Q: A lone tryptophan sits on a strand at this site, in the company of two phenylalanines. The target is a DUF5655 domain-containing protein from a Flavobacteriales bacterium, and the binder is a nanobody.

Target sequence: MALVDDWPDVRWEFASGSFMAKVPTTFLRVRPRSRDVQVTFMLDRVVDEFPVTEHIQQSARRVAHAVHVDDPAQVDGQLLNWLREAHALCRR

Starting binder: DVQLQASGGGSVQAGGSLRLSCVASQNIFSFLFMGWYRQVPGSQRERVALIFNKLIAYAGSVEGRFTISRDNAKNSIYLQMNNLKPEDSAVYYCRARGRGDYWGQGTQVTVSS

Modelled complex:
């Protein structure tokens, strides 16, 4: 499992149809849907560029961002870099 | 026309192992995700394991005992089931989601104490 499988302190939980990765707070949510997979990750900044389709301010220093994946190739270097940033952020 | 054929079920004593196979009629790297589900009569089908790209996730009840894997050259996914328990007895189905939603016919796993 290469997406986040070697990253330190990651614990997976499954609830309400979503897989959530925590360190110890949630940095990544993977929600399989009928036509795509919604990938949500936490940053301390706003990313308003393709392929991010929405972002929601969760708190003063946490912004949730969503990417919709309907092709495995969309799990690319840019997405992985955002996930690494989210992982580092939520470990603090 | 996508077909999934699941096999490898059978009867085994508690503590035993089985390996399920699911062969797809097309390249599996084109699917968005694949997985294994199980169903006991009278209950809803439950997700046991999921492959989404390189992400693999398991139901808590099977984590550490079951391993899902993929062989793209054989258009197959597998479920290695170790340390089987009577509560693992169910019909196991493979699923692939791509342009459509495809299910195998199921394979029975029976674990006796």
């Amino acid at each position: 499992m290469a997406l986040v499988d070697d990253w330190p302190d990651v614990r997976w939980e499954f609830a309400s149809g979503s897989f959530m990765a925590k360190v110890p707070t949630t940095f990544l949510r993977v929600r399989p849907r009928s036509r795509d997979v919604q990938v949500t990750f936490m940053l301390d900044r706003v990313v308003d560029e393709f392929p991010v389709t929405e972002h929601i301010q969760q708190s003063a220093r946490r912004v949730a961002h969503a990417v919709h994946v309907d092709d495995p190739a969309q799990v690319d270097g840019q997405l992985l870099n955002w996930l690494r940033e989210a992982h580092a952020l939520c470990r603090r | 026309d996508v077909q999934l054929q699941a096999s490898g079920g059978g009867s085994v004593q508690a503590g035993g192992s089985l390996r399920l196979s699911c062969v797809a009629s097309q390249n599996i790297f084109s699917f968005l995700f694949m997985g294994w589900y199980r169903q006991v009569p009278g209950s809803q089908r439950e997700r046991v394991a999921l492959i989404f790209n390189k992400l693999i996730a398991y139901a808590g009840s099977v984590e550490g005992r079951f391993t899902i894997s993929r062989d793209n050259a054989k258009n197959s996914i597998y479920l290695q089931m170790n340390n089987l328990k009577p509560e693992d007895s169910a019909v196991y189905y493979c699923r692939a989601r791509g342009r459509g939603d495809y299910w195998g016919q199921g394979t029975q796993v029976t674990v006796s104490s």

How are edits to the binder compared?

A: Every structure and every effect on binding here is a model's prediction, not a measurement. Each candidate is made from the template, the best design so far, and replaces it only by scoring above it. Residues are numbered sequentially along each chain, not by an antibody scheme. The starting binder has no reliably predicted position on the target.

Q: What does Lys54Phe do in the binder's CDR2?

A: It is predicted to diminish binding. A flexible, charged side chain becomes an aromatic ring, but neither version is placed reliably enough for contacts to explain the loss.

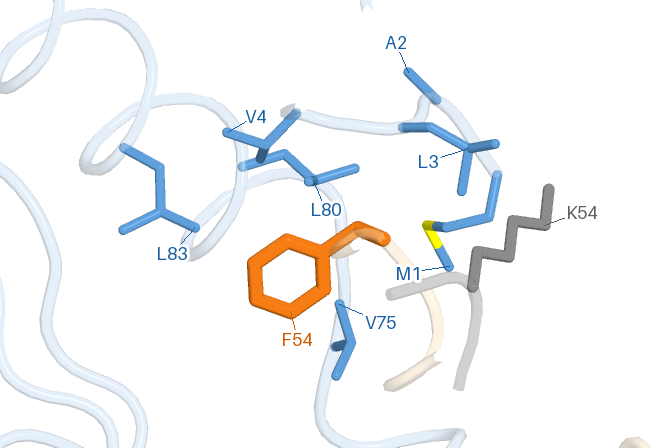
Lys54Phe, with the old side chain gray, the new one orange, and target residues including Leu3, Val4, Val75 and Leu80 blue. Here and below, any dashes link polar atoms that lie close in one sampled model; the text goes by what most predictions agree on, which may be fewer bonds.

Q: And Asn53Ile, next door?

A: That candidate scores below the template. Trading a polar amide for a branched hydrocarbon leaves the binder's position unresolved.

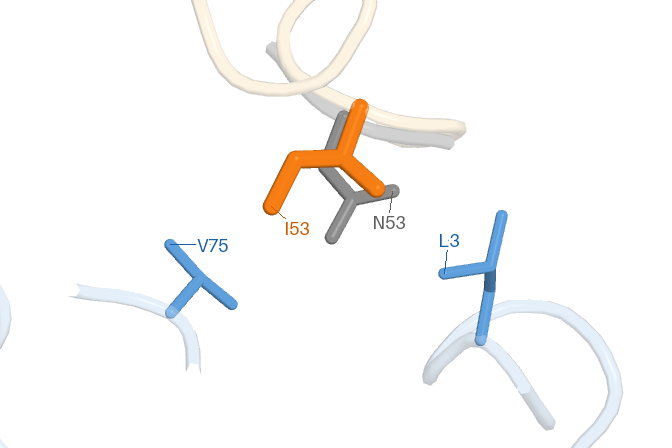
Asn53Ile with target Leu3 and Val75, the old binder overlaid on the new pose.

Q: How about Leu50Lys, also in CDR2?

A: Predicted binding is reduced. A charge would be costly if this position were buried, but the uncertain structures cannot show that.

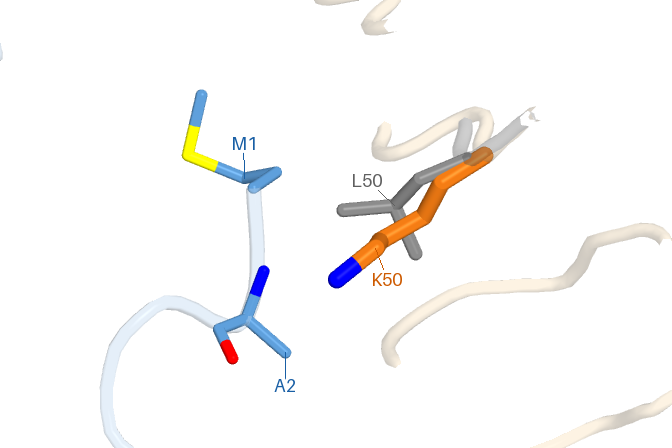
Leu50Lys with target Met1 and Ala2, the old binder overlaid on the new pose.

Q: What comes of Leu32Gly + Phe33Trp + Asn53Val + Ala57Phe?

A: The set is expected to hurt. CDR1 gains flexibility and a larger ring, while CDR2 becomes more hydrophobic. No clear interface emerges, and no single edit can be blamed.

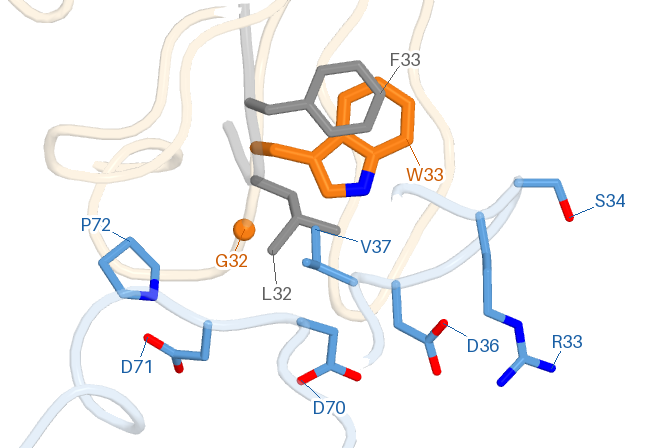
Leu32Gly and Phe33Trp with target residues including Asp36, Val37, Asp70 and Pro72.

Q: Phe31Tyr adds a hydroxyl in CDR1. How does it fare?

A: It scores below the template, with no trustworthy contacts to say why.

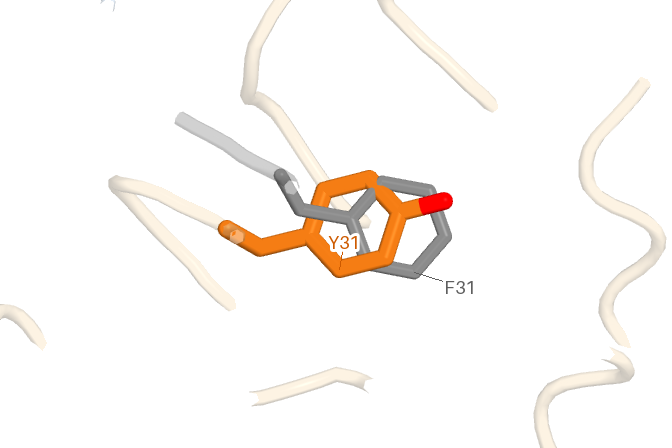
Phe31Tyr, with no target residue close enough to draw.

Q: What about Lys54Leu?

A: Leucine is predicted to diminish binding, as phenylalanine is. Removing the charge again leaves the binder without a definite placement.

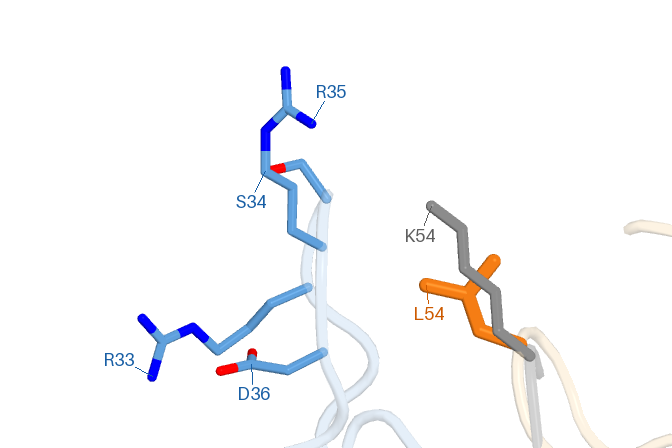
Lys54Leu with target Arg33 through Asp36, the old binder overlaid on the new pose.

Q: And Leu50Val?

A: Predicted binding is reduced. Valine is still hydrophobic, so charge alone cannot explain both results at position 50. Leucine's length or shape may matter, though no dependable contacts confirm it.

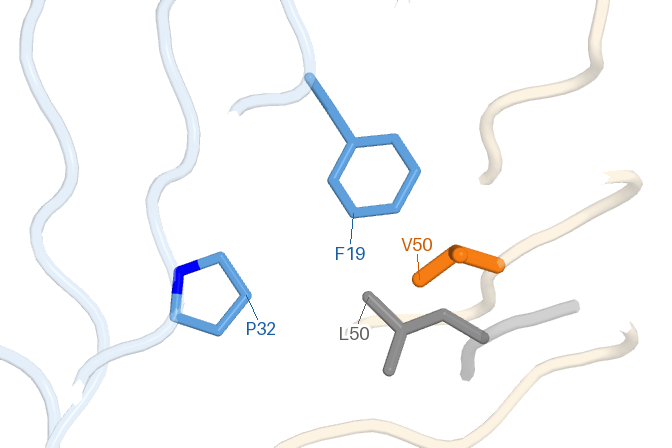
Leu50Val with target Phe19 and Pro32.

Q: How does Phe31Leu + Leu32Arg + Ile56Leu + Ala57Leu compare?

A: It scores below the template. One edit adds a charge to CDR1 and the others reshape nonpolar side chains, but the complex stays uncertain and their effects cannot be separated.

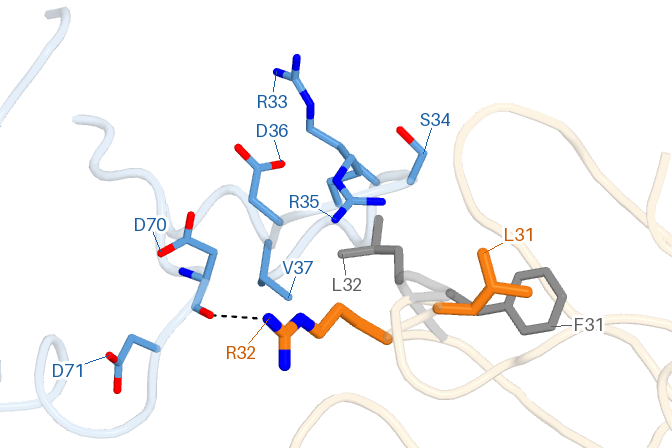
Leu32Arg and Phe31Leu with target residues including Asp36, Asp70 and Asp71, the old binder overlaid on the new pose.

Q: What is the prediction for Lys54Tyr?

A: It is expected to hurt, and the placement remains unclear. In the starting binder, lysine scores above phenylalanine, leucine and tyrosine alike.

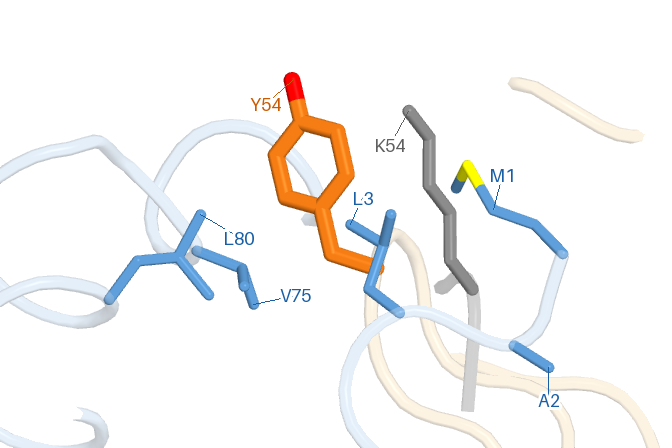
Lys54Tyr with target residues including Leu3, Val75 and Leu80.

Q: And Phe52Val, in CDR2?

A: Predicted binding is essentially unchanged, so the starting binder remains the template. The ring seems dispensable here, although neither version settles convincingly on the target.

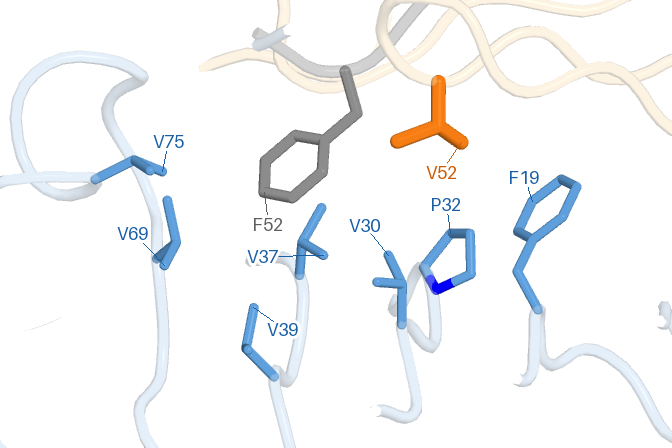
Phe52Val with target residues including Phe19, Val30, Val37 and Val69.

Q: What happens with Ser30Arg + Asn53Ser + Tyr58Val + Arg97Ile?

A: Predicted binding is improved, and this candidate becomes the template. The binder now has a well-defined position. In CDR3, Ile97 rests against target Pro32, Asp36 and Val37, and in CDR2, Ser53 meets target Val75. Binder Arg30 only grazes target Pro72, as binder Val58 does target Phe14.

Isoleucine plausibly suits the nonpolar proline and valine better than arginine, whose charge might also be unwelcome near target Arg33 and Arg35. The four edits arrive together, however, so the credit belongs to the set.

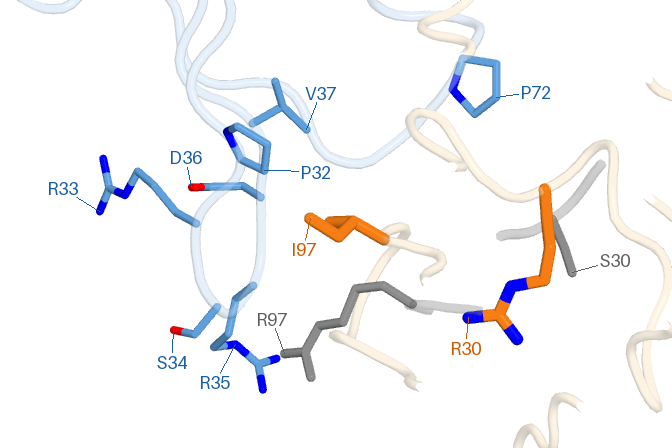
Arg97Ile and Ser30Arg with target residues including Pro32, Asp36, Val37 and Pro72.

Q: What does Lys54Phe do on this template?

A: It scores far below the template. Binder Lys54 lies against target Met1 and Ala2, and with phenylalanine the whole binder loses its reliable placement. Perhaps the loop, as it stands, cannot fit a rigid ring where lysine can bend.

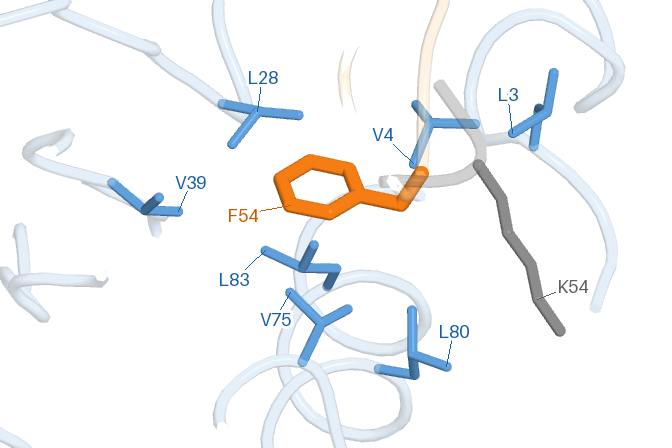
Lys54Phe with target residues including Val4, Val75, Leu80 and Leu83.

Q: How about Phe33Pro + Ser53Tyr + Ile56Met + Arg95Met?

A: Predicted binding is sharply reduced, and the template stays. Before the edits, binder Phe33 nestles among target Phe19, Pro32 and Val37, and binder Ser53 meets target Val75. Binder Ile56 just brushes target Trp12, while binder Arg95 skims target Pro32 and Arg33. Afterwards, no credible interface remains. Losing the ring at 33 or crowding position 53 could be responsible, but neither is isolated.

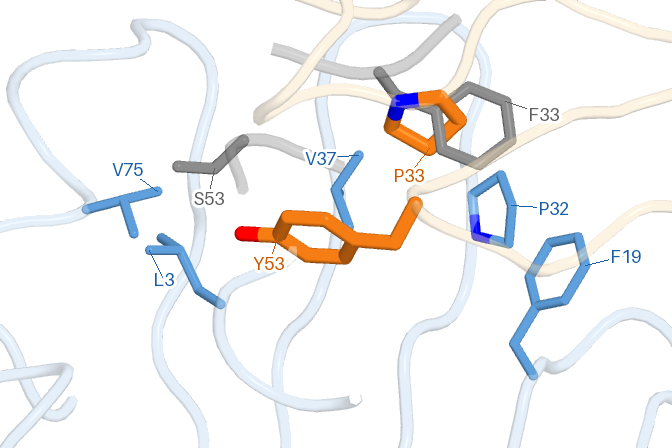
Phe33Pro and Ser53Tyr with target residues including Phe19, Pro32, Val37 and Val75.

Q: And Leu32Pro alone, in the binder's CDR1?

A: It is predicted to boost binding greatly and is carried forward. The leucine contacts target Val37 and the stretch from Val69 to Pro72; the proline keeps that stretch and gives up Val37. Elsewhere, the binder's framework Arg47 gains contact with target Ala15 and a hydrogen bond to the backbone of target Ser18, and binder Phe52 reaches target Val75. A backbone hydrogen bond between binder Arg99 and target Asp70 is lost.

The proline gains no partner of its own. Since its ring restricts the backbone, it may hold CDR1 in a shape that seats the rest of the binder better.

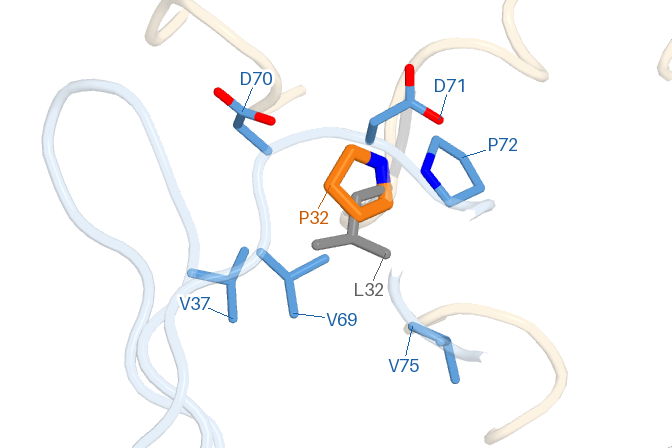
Leu32Pro with target Val37, Val69 through Pro72, and Val75.

Q: What about Arg30Ser + Pro32Leu + Val58Tyr + Ile97Arg?

A: This candidate scores far below the template. It removes the proline lying along target Val69 to Pro72 and the isoleucine against target Pro32, Asp36 and Val37, along with the faint contacts of binder Arg30 and Val58. The placement becomes uncertain again. What remains is the starting binder with only Asn53Ser, so that serine alone is not enough to establish the modelled interface.

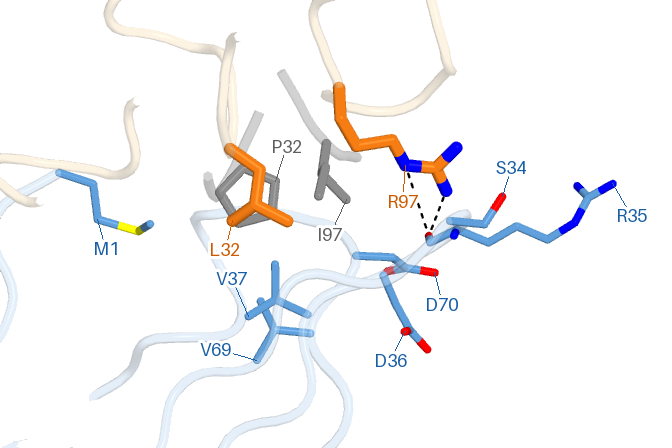
Pro32Leu and Ile97Arg with target residues including Asp36, Val37, Val69 and Asp70.

Q: How does Phe52Leu + Lys54Phe + Ile56Thr + Ile97Val fare?

A: The set is expected to help, and all four edits enter the template. Where binder Lys54 leans on target Leu3, Phe54 sits against target Val75, Leu80 and Leu83, a hydrophobic group well suited to a ring. Its backbone also hydrogen bonds to that of target Val4. Binder Ile56 hardly reaches target Trp12, whereas Thr56 hydrogen bonds to target Asp5 through both backbone and side chain.

The other two positions shrink. Binder Phe52 contacts target Val30, Val37, Val39, Val69 and Val75, of which Leu52 keeps only Val30. Binder Val97 retains target Asp36 and Val37, and binder Arg95 takes over the contact with target Pro32. The binder's own Pro32 trades target Asp71 for Val37, and its Ser53 leaves target Val75.

Lys54Phe alone reduces predicted binding on two earlier templates, so context seems to matter. The smaller Leu52 may make room for the ring near target Val75, but the accompanying edits or the CDR1 proline could also contribute.

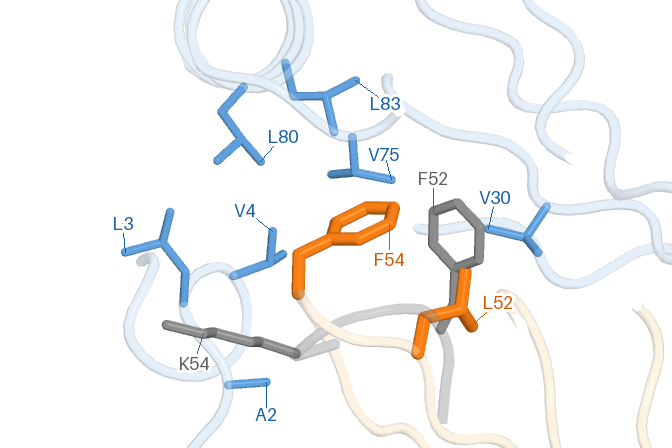
Lys54Phe and Phe52Leu with target residues including Val4, Val30, Val75, Leu80 and Leu83.

Q: What does Phe29Ser do in CDR1?

A: It scores above the template and takes its place. Both side chains make only glancing contact with target Pro72, so the contacts do not explain the gain. A small polar residue may simply suit the loop better.

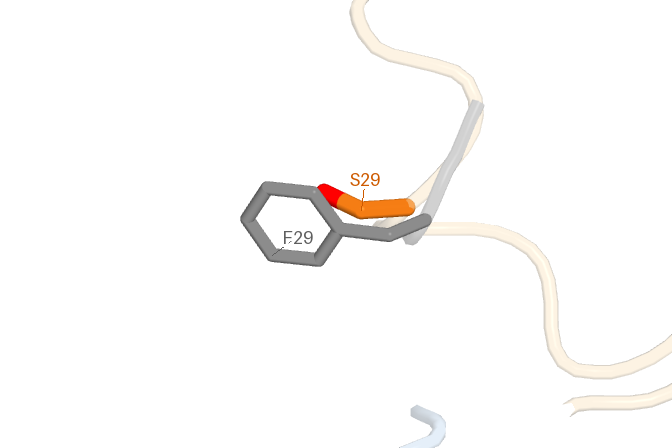
Phe29Ser, with no target residue close enough to draw.

Q: And Phe31Gln?

A: Predicted binding is about unchanged, and the template keeps Phe31. Either residue merely skims target Pro72. Binder Arg47 gains hydrogen bonds to the backbones of target Ala15 and Ser18, and binder Val97 shifts from target Asp36 to Pro32. Meanwhile, binder Phe33 loses target Val37, and binder Arg99 loses its backbone hydrogen bond with target Arg35. These changes may roughly cancel.

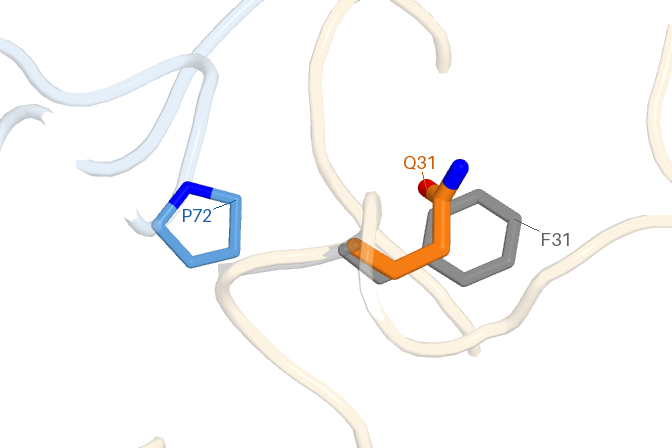
Phe31Gln with target Pro72.

Q: Which design is best overall?

A: The template carrying Phe29Ser + Ser30Arg + Leu32Pro + Phe52Leu + Asn53Ser + Lys54Phe + Ile56Thr + Tyr58Val + Arg97Val. It scores far above the starting binder, and its interface is predicted with confidence.

Final binder: DVQLQASGGGSVQAGGSLRLSCVASQNISRFPFMGWYRQVPGSQRERVALILSFLTAVAGSVEGRFTISRDNAKNSIYLQMNNLKPEDSAVYYCRAVGRGDYWGQGTQVTVSS

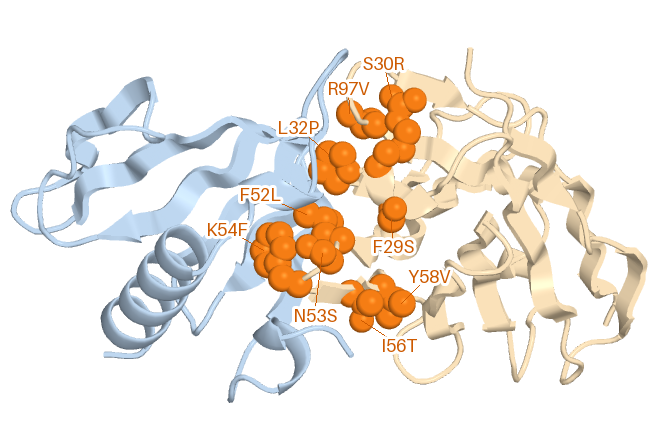
The whole final complex, with the target pale blue, the binder pale orange, and side chains that differ from the start as orange spheres.

Q: What does this target want from a binder?

A: The predictions favor broad nonpolar coverage of its strands. Binder Leu55 and Ala57 cover target Trp12, while binder Arg47, Leu50, Ala57 and Ala59 surround target Phe14. Binder Phe33, Arg47 and Leu50 meet target Phe19, and binder Leu50 and Leu52 rest on target Val30. Beside this surface, they favor proline at binder position 32, against the target's Asp70 to Pro72 loop, and a ring at 54 reaching the helical Leu80 and Leu83 of the target. That ring is favored only in a set that includes a smaller residue at 52.

Polar partners complete the modelled interface. Binder Thr56 hydrogen bonds to target Asp5, binder Arg99 forms a salt bridge with target Asp70, and the backbones of binder Arg99 and Asp101 pair with those of target Arg35 and Ser34. The higher-scoring designs carry a branched hydrophobic residue at 97, and serine is preferred to phenylalanine at 29.

The predictions argue against lysine or valine at binder position 50 and against making 54 hydrophobic in isolation. Less certainly, because the evidence comes mostly from combined edits, they also disfavor bulk at 53, arginine at 97 and losing the ring at 33.